# Nanobody substitutions against a MORN repeat protein

The target was a MORN repeat variant from Bacteroidota. Its site lay mostly across a run of strands and their connecting loops, with a mix of hydrophobic, aromatic and charged side chains.

Target sequence: MIRVNENDPDLEYAGIDAGGGNMYNYKGEPFTGAIVDLYPNGDLRGLAEFRNGYTDGMQADYYANGQVKEQYYTKYNRMYDSYKFWAESGKLLIHVEHDKNGEVISRFIDKEKSI

Starting nanobody sequence: AVQLQASGGGFVQPGGSLRLSCAASGFSIFNAYMGWFRQAPGKEREFVSYITAIVGSTYYADSVKGRFTISRDNSKNTVYLQMNSLRAEDTATYYCAKNKGIRPSTSESDYAYWGQGTQVTVSS

Predicted complex (target, then binder):
Amino acid sequence: MIRVNENDPDLEYAGIDAGGGNMYNYKGEPFTGAIVDLYPNGDLRGLAEFRNGYTDGMQADYYANGQVKEQYYTKYNRMYDSYKFWAESGKLLIHVEHDKNGEVISRFIDKEKSI
Amino acid sequence: AVQLQASGGGFVQPGGSLRLSCAASGFSIFNAYMGWFRQAPGKEREFVSYITAIVGSTYYADSVKGRFTISRDNSKNTVYLQMNSLRAEDTATYYCAKNKGIRPSTSESDYAYWGQGTQVTVSS
């Protein structure tokens, strides 16, 4: 799977699908691969996997200290499987699981996150 | 077509409250990172708040924490900004926007599809 920096001049924002997800082309074709965003020091800040222009696969965001902040999986710009959200300390704050039909089968929310 | 319609602004005394609405059409907000920005006359547009896709986690600029609450109603395809304890420095045009990036962001350059804005005026 190729990785392309978010600032790559060959990446083209292609709008929003009806489900609210972002779409991208790469060199004029619907993008398949990963888009990455980096902190100034080169550490991974964000990663989004795409297939045929839609988010498909892992979507992730990271704190500056390298700790994963948010991670979830999508298919055709729709969330499926799992969603996780962590504090900068590494404490898991939110965990949602979905069945094969996209229905929530379990949900954990730490009381500190739920304010 | 994709549209964002912000409304609910008005005139209010210091300490008062307003609720802004941002109705979206042409896409579902459930899978969208949505944000509120504001711009006072003669100033740059600044970040106010965002709400994340899916579970709707929230983040706020320091200047509004504890006073403003972003929320959404997916069945109405609408994002809200509840503004309490309003101050003169909150006077601005408030804009809602859809994030175009791969991650949540406080930078206006990471947002596409901007609403027209709604004026909030706080004066004694």
């Amino acid at each position: 799977m190729i990785r392309v920096n978010e600032n790559d001049p060959d990446l083209e924002y292609a709008g929003i699908d009806a489900g609210g997800g972002n779409m991208y082309n790469y060199k004029g074709e619907p993008f398949t691969g990963a888009i990455v965003d980096l902190y100034p020091n080169g550490d991974l800040r964000g990663l989004a996997e795409f297939r045929n222009g839609y988010t498909d696969g892992m979507q992730a965001d990271y704190y500056a200290n390298g700790q994963v902040k948010e991670q979830y999986y999508t298919k055709y710009n729709r969330m499926y499987d799992s969603y996780k959200f962590w504090a900068e300390s590494g404490k898991l704050l939110i965990h949602v699981e979905h069945d094969k039909n996209g229905e929530v089968i379990s949900r954990f929310i730490d009381k500190e996150k739920s304010i | 077509a994709v549209q964002l319609q912000a409304s609910g602004g008005g005139f209010v005394q210091p300490g008062g409250s307003l609720r802004l609405s941002c109705a979206a059409s042409g896409f579902s907000i459930f899978n969208a990172y949505m944000g509120w920005f504001r711009q006072a006359p003669g100033k740059e547009r600044e970040f106010v708040s965002y709400i994340t896709a899916i579970v709707g986690s929230t983040y706020y600029a320091d200047s509004v924490k504890g006073r403003f609450t972003i929320s959404r109603d997916n069945s109405k395809n609408t994002v809200y900004l509840q503004m309490n304890s309003l101050r003169a420095e909150d006077t601005a045009t408030y804009y809602c926007a859809k994030n175009k990036g791969i991650r949540p962001s406080t930078s206006e350059s990471d947002y596409a599809y901007w609403g027209q804005g709604t004026q909030v005026t706080v004066s004694s």

Structures were predicted and binding changes came from a computational model, so nothing was measured. Numbering is sequential along each chain and follows no antibody scheme. All substitutions were in the nanobody, and each design was built from and compared with the best so far, called the working design.

## CDR contacts along the target's strands

Design 1 combined S57I/R103E. S57 in CDR2 only grazed the target, while R103 in CDR3 lay against target D37 and R45 and formed a salt bridge with D61. Predicted binding was greatly reduced, and no reliable pose emerged. Glutamate was probably repelled by the two aspartates, though S57I may have contributed.

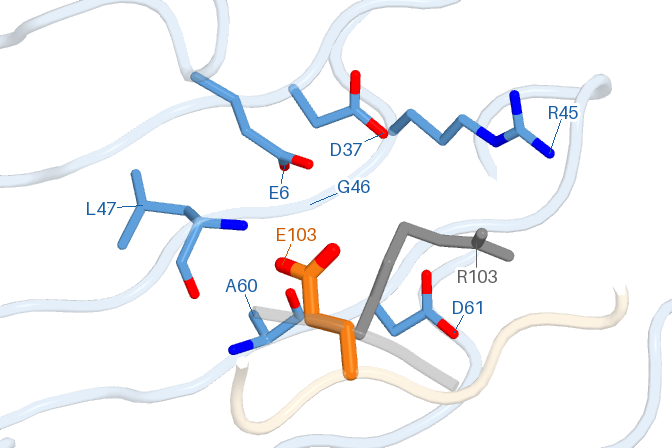
R103E laid onto the earlier pose near target D37, R45 and D61, with the old side chain gray, the new one orange and target residues blue. Dashes in these pictures mark polar contacts in a single prediction; the text goes by what most predictions agree on, which may be fewer bonds.

Design 2 carried F30S/V55I. F30 in CDR1 had no stable contact, and V55 in CDR2 rested on target Y83. Computed binding went up, making this the working design. I55 reached target F85 and I94 as well as Y83, suggesting that its extra carbon filled out a hydrophobic patch, although neither substitution was tested alone.

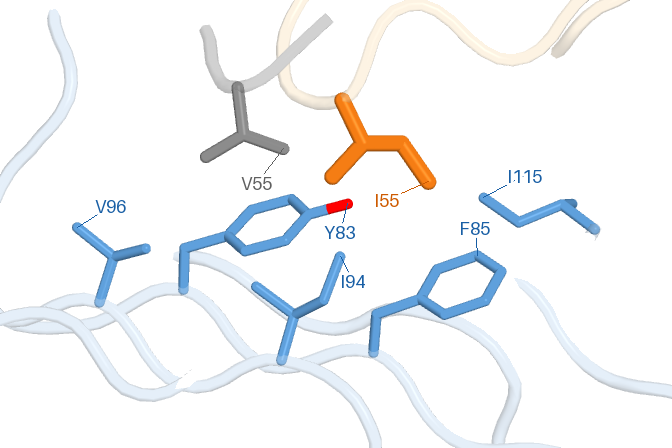
V55I beside target Y83, F85 and I94.

In design 3, G26N/K98S replaced a glycine at the fringe of target D17 and A18, and a lysine that touched target I16 and hydrogen-bonded to N22. The pair was expected to reduce affinity sharply. The complex could not be modelled with confidence, but serine was probably too short to replace the lysine's contacts.

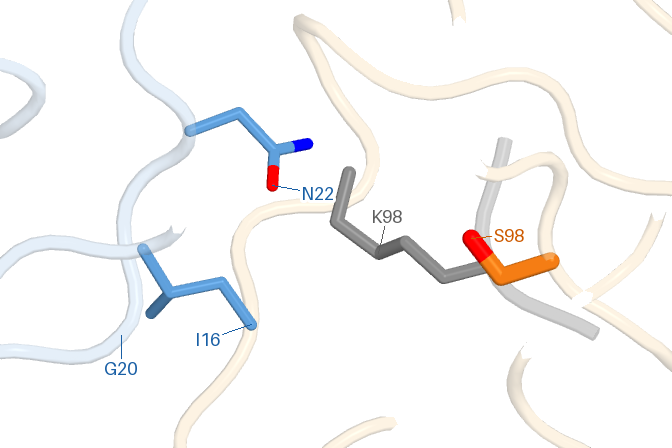
K98S with target I16, G20 and N22.

Design 4, N99A/K100N, changed CDR3 residues whose backbones hydrogen-bonded to target N22 and Y24, respectively. K100 also leaned on target Y13. Computed binding went far down, leaving no dependable pose. Backbone bonds need no particular side chain, so a change in loop shape was a plausible cause.

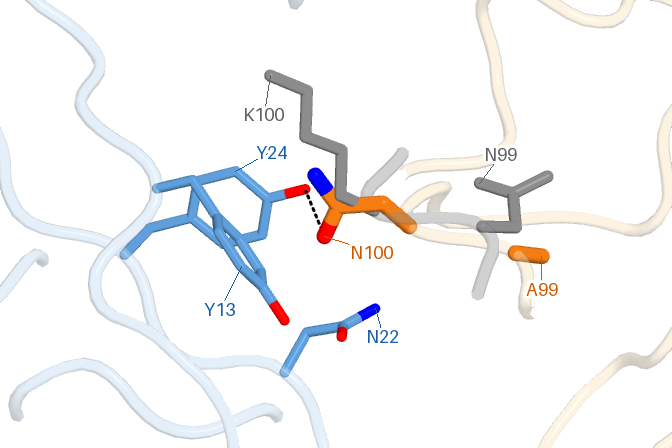
N99A/K100N near target Y13, N22 and Y24.

Design 5 put F27M/S28F into CDR1. F27 had covered target I16, A18 and G20, while S28 touched G19 and made a backbone hydrogen bond with A18. Predicted binding was reduced. The backbone bond survived, but M27 reached only I16 and F28 lost G19, suggesting a looser fit against this target loop.

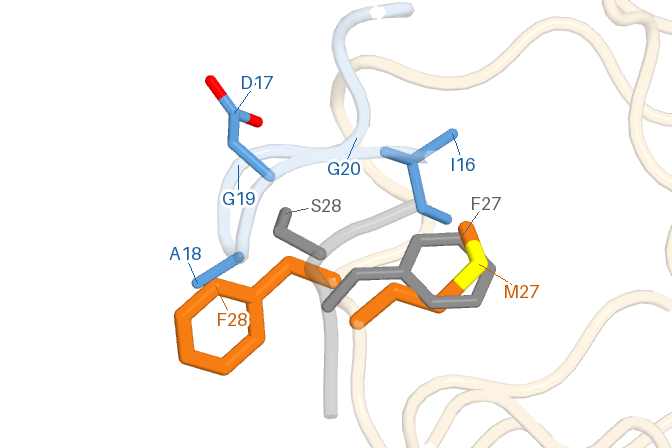
F27M/S28F along target I16 through G20.

Design 6 introduced G101L/P104K. The backbone of G101 hydrogen-bonded to target N22, and P104 brushed target D61. The substitutions were predicted to diminish binding severely, and the nanobody's placement became uncertain. Leucine may have crowded the interface, or losing glycine and proline may have reshaped CDR3.

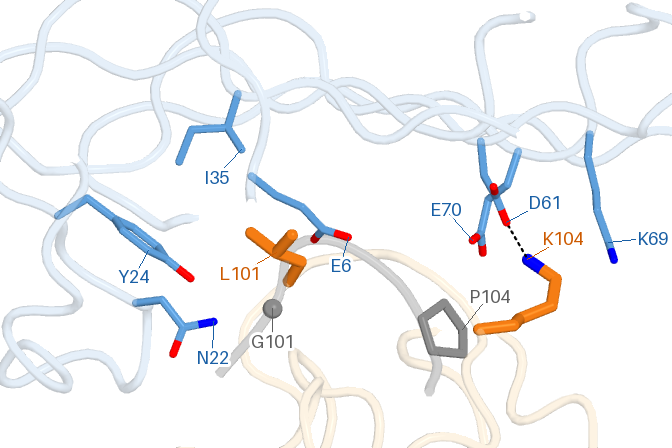
G101L/P104K among target E6, N22, Y24 and D61.

## The hydrophobic patches and their borders

Design 7 paired I55V/K100H. I55 had contacted target Y83, F85 and I94, and K100 had contacted Y13 and Y24. Computed binding went down. Histidine kept the lysine's contacts, whereas valine lost F85. This agreed with design 2 in suggesting a preference for isoleucine, although a cost from histidine remained possible.

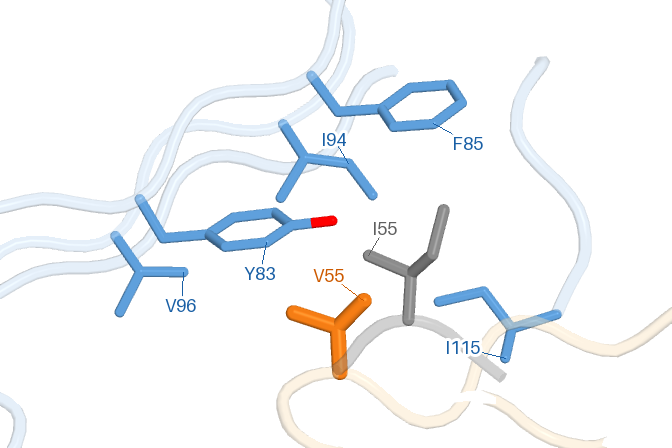
I55V beside target Y83, F85 and I94.

Design 8 made the single substitution I102Y, where isoleucine nestled against target I35, V36, G46, L47 and A48. Predicted binding was greatly reduced. Tyrosine gained a hydrogen bond to target E6 but lost V36 and L47. This largely nonpolar surface apparently suited a compact, branched side chain better than a long ring with a polar tip.

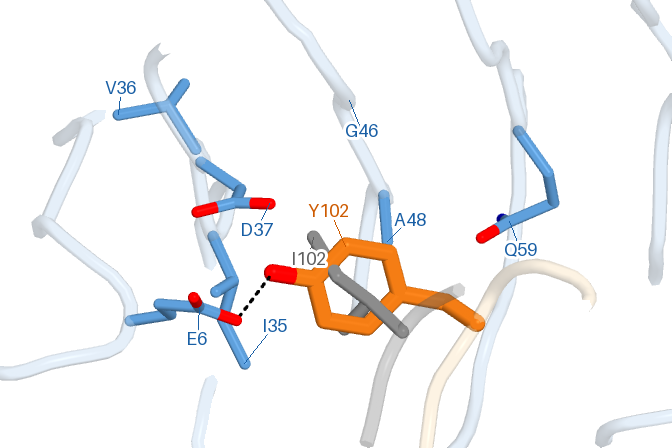
I102Y with target E6, I35, G46 and A48.

In design 9, S28D/I54Q altered the serine beside target A18 and G19 and an isoleucine lying against target Y72, M79 and Y83. Predicted binding was essentially unchanged, and the working design stayed. D28 preserved the serine's contacts, while Q54 kept only M79. New contacts elsewhere, including a hydrogen bond from nanobody Y33 to target Y72, may have offset the loss.

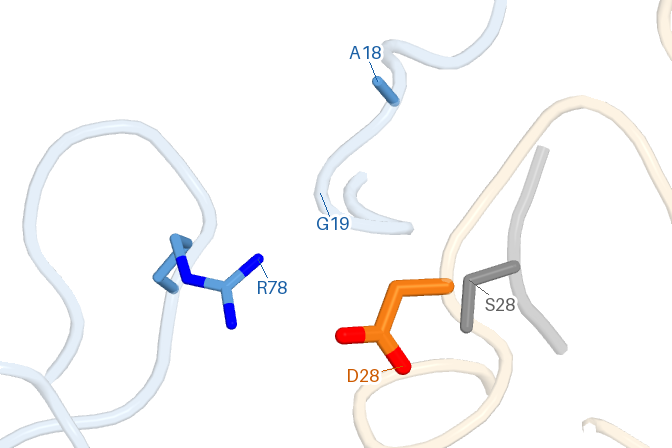
S28D near target A18, G19 and R78.

Design 10 carried Y33H/I54W. Y33 had hydrogen-bonded to target E70, and I54 had touched Y72, M79 and Y83. The pair was expected to enhance affinity and was carried forward. H33 made no lasting contact, while W54 lay against target Y72, R78 and M79. The broad indole ring plausibly suited these aromatic and long side chains, though its effect was not isolated.

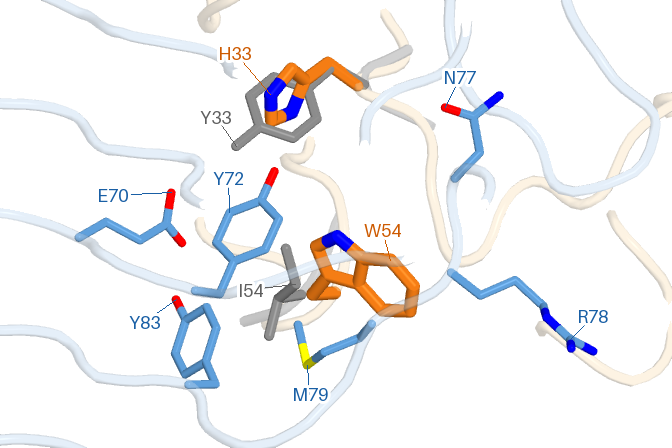
Y33H/I54W with target E70, Y72, R78 and M79.

## CDR3 and the target's acidic residues

Design 11 combined W54I/R103D. W54 had rested on target Y72, R78 and M79, and R103 had touched D37 and R45 while pairing with D61. Computed binding went down steeply. I54 resumed its earlier contacts, but D103 sat near target E6, D37 and D61. Trading a salt bridge for repulsion probably added to any cost of removing tryptophan.

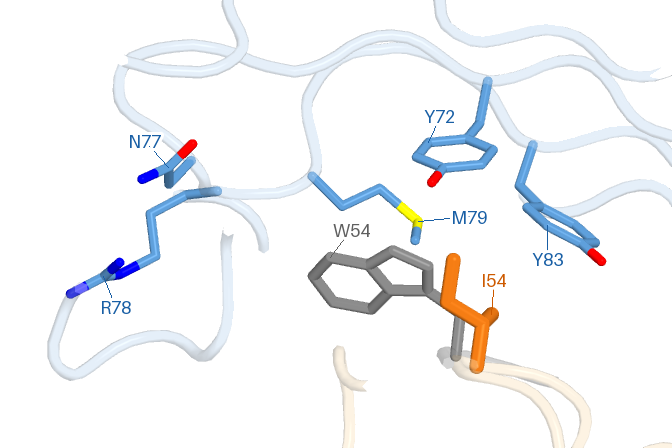
W54I beside target Y72, R78, M79 and Y83.

Design 12 tested K100E alone, at the lysine that lay on target Y13 and bonded through its backbone to Y24. It was predicted to diminish binding greatly. Glutamate kept both interactions, so the contacts did not explain the result. Longer-range repulsion from the acidic target was one possibility.

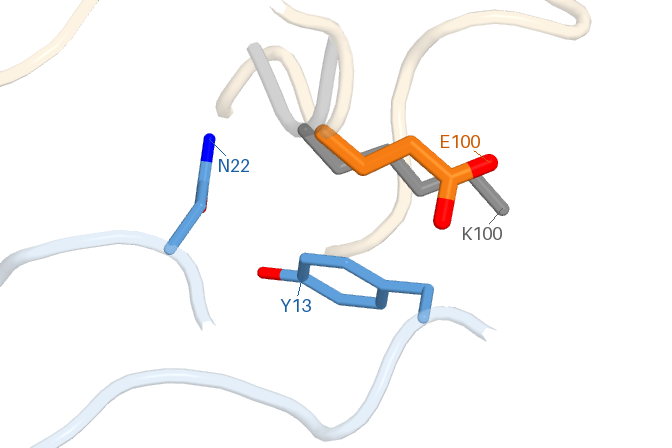
K100E near target Y13 and N22.

Design 13 introduced N31H/R103W. N31 had touched target G20 and hydrogen-bonded to the backbones of G19 and N77, while R103 held the salt bridge to D61. Predicted binding was much reduced. H31 made only glancing contact, and nanobody S28 lost its hold on target A18 and G19. W103 spread over target E6, I35 to D37 and G46 to A48, but this packing apparently could not replace the lost polar interactions.

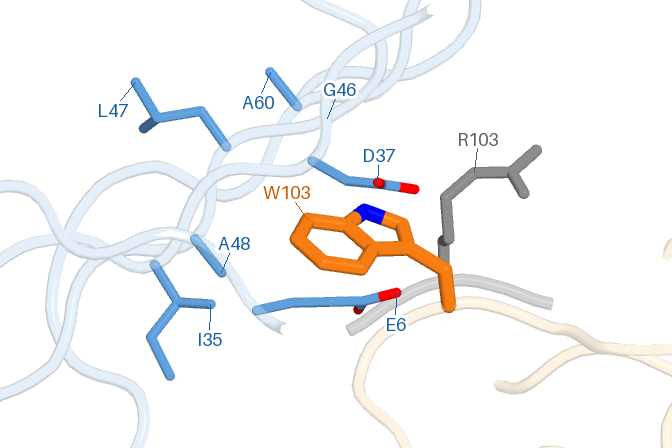
R103W among target E6, I35, D37 and L47.

## CDR contacts around target N22 and Y72

Design 14 made the substitution H33R, at a histidine with no consistent target contact. Predicted binding was improved, and R33 joined the working design. Arginine only skimmed target N22 and Y72, but nanobody S28 and N31 gained backbone hydrogen bonds to target G20 and G19, respectively. The benefit may have been indirect, through a better-seated CDR1 or added positive charge facing an acidic protein.

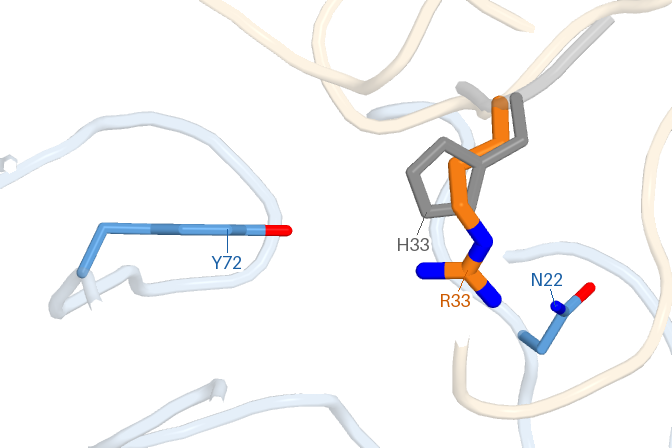
H33R with target N22 and Y72.

In design 15, A53F/G101V replaced an alanine just within reach of target Y72 and the glycine whose backbone bonded to N22. Computed binding went down. F53 remained marginal, and V101 kept the bond while meeting target E6. Nanobody N31 lost contacts with target G20, G21 and T55, so the added bulk may have shifted the loops unfavorably, despite new hydrogen bonds from CDR1.

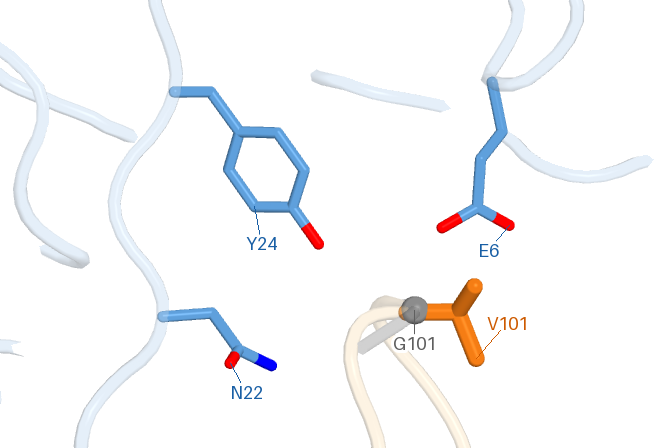
G101V near target E6, N22 and Y24.

Design 16 paired S30H/G101D. S30 had lightly touched target G19, and G101 had its backbone bond to N22. The pair was expected to reduce affinity greatly and gave no trustworthy pose. Limited room at position 101 would fit all three replacements of this glycine, and aspartate may also have been repelled by target E6.

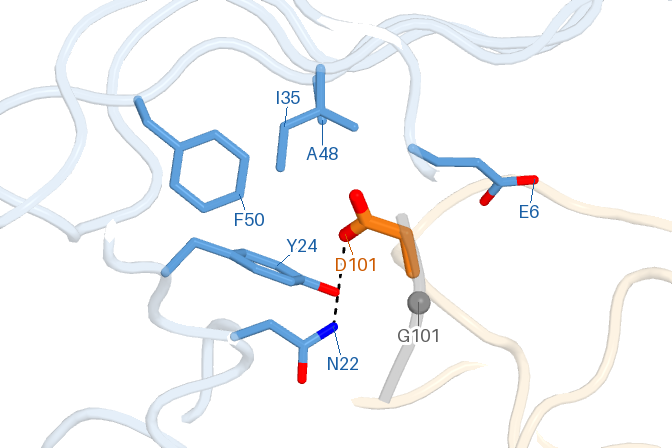
G101D with target E6, N22, Y24 and I35.

Design 17 carried W54F/K100N. W54 had covered target Y72, T74, N77, R78 and M79, with a hydrogen bond to T74, and K100 had contacted Y13 and Y24. Computed binding stayed about level, so neither substitution was kept. F54 covered the same residues without the hydrogen bond, and N100 preserved the lysine's contacts. A smaller ring thus seemed sufficient, and the tolerance of K100N here pointed toward N99A as the likelier problem in design 4.

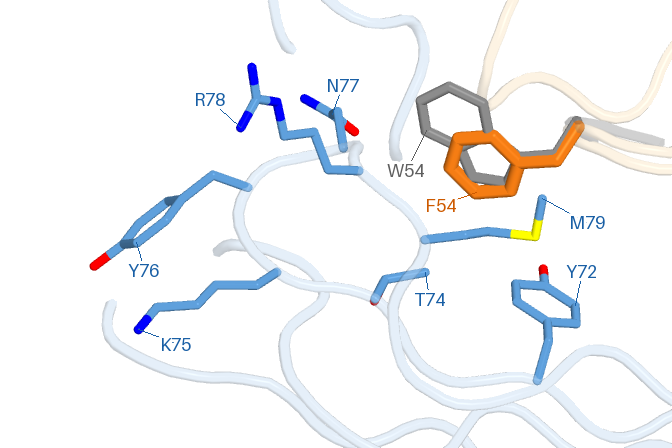
W54F beside target Y72, T74, N77, R78 and M79.

Design 18 combined N31F/I102F. N31 had hydrogen-bonded to target G19 and T55 and touched G20 and G21. I102 had sat against target Y24, I35, V36, D37, A48 and F50, with a backbone bond to E6. Predicted binding was sharply reduced. F31 instead met target R78 and M79, while F102 lost Y24, V36, F50 and the backbone bond. Both rings may have fitted poorly, with F102 echoing the tyrosine in design 8.

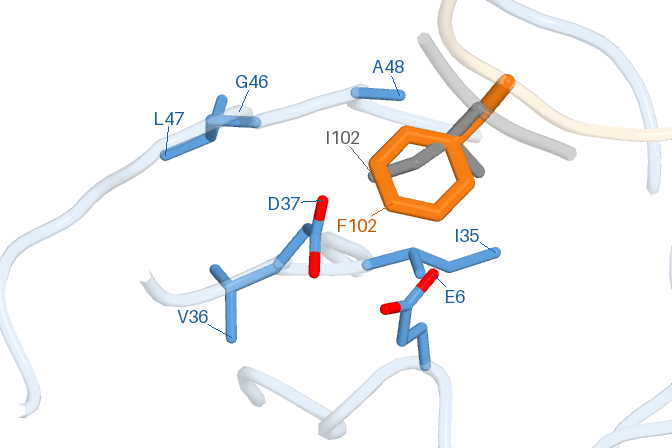
I102F among target E6, I35, D37 and A48.

## The interface as a whole

Design 14 was the best overall. It carried F30S/Y33R/I54W/V55I relative to the start, and its predicted binding was greatly improved, with a confidently modelled interface.

Final nanobody sequence: AVQLQASGGGFVQPGGSLRLSCAASGFSISNARMGWFRQAPGKEREFVSYITAWIGSTYYADSVKGRFTISRDNSKNTVYLQMNSLRAEDTATYYCAKNKGIRPSTSESDYAYWGQGTQVTVSS

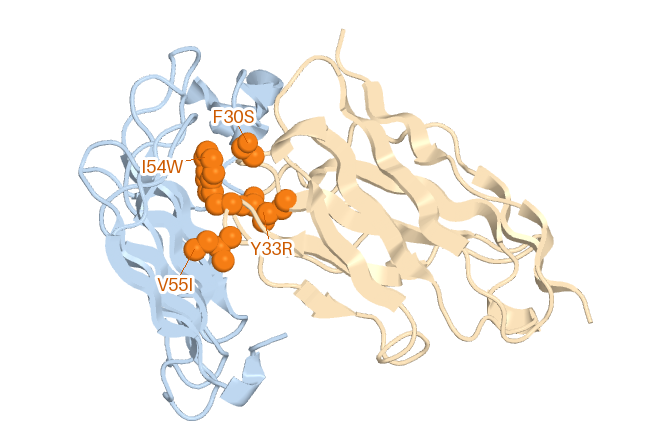
The final complex, with the target pale blue, the nanobody pale orange and the side chains of F30S/Y33R/I54W/V55I as orange spheres.

The predictions favored a CDR3 that ran along target N22 and Y24 through backbone hydrogen bonds, with a long lysine at 98 and glycine at 101. Position 102 did best with branched, aliphatic isoleucine against target I35, V36 and A48, and position 103 with arginine paired to target D61. Position 100 appeared to tolerate a neutral polar residue as well as lysine.

In CDR2, the predictions favored an aromatic ring at 54 against target Y72, R78 and M79, and isoleucine at 55 beside Y83. In CDR1, they favored phenylalanine at 27, small polar residues at 28 and 31 along the target's glycine-rich loop, and arginine at 33.

The changes to avoid for predicted affinity were acidic residues at 100, 101 or 103, aromatic rings at 102 or 103, added bulk at 101, and shorter side chains at 98 or 99. Only I102Y, K100E and H33R were tested alone, so the other preferences remained inferences from paired substitutions.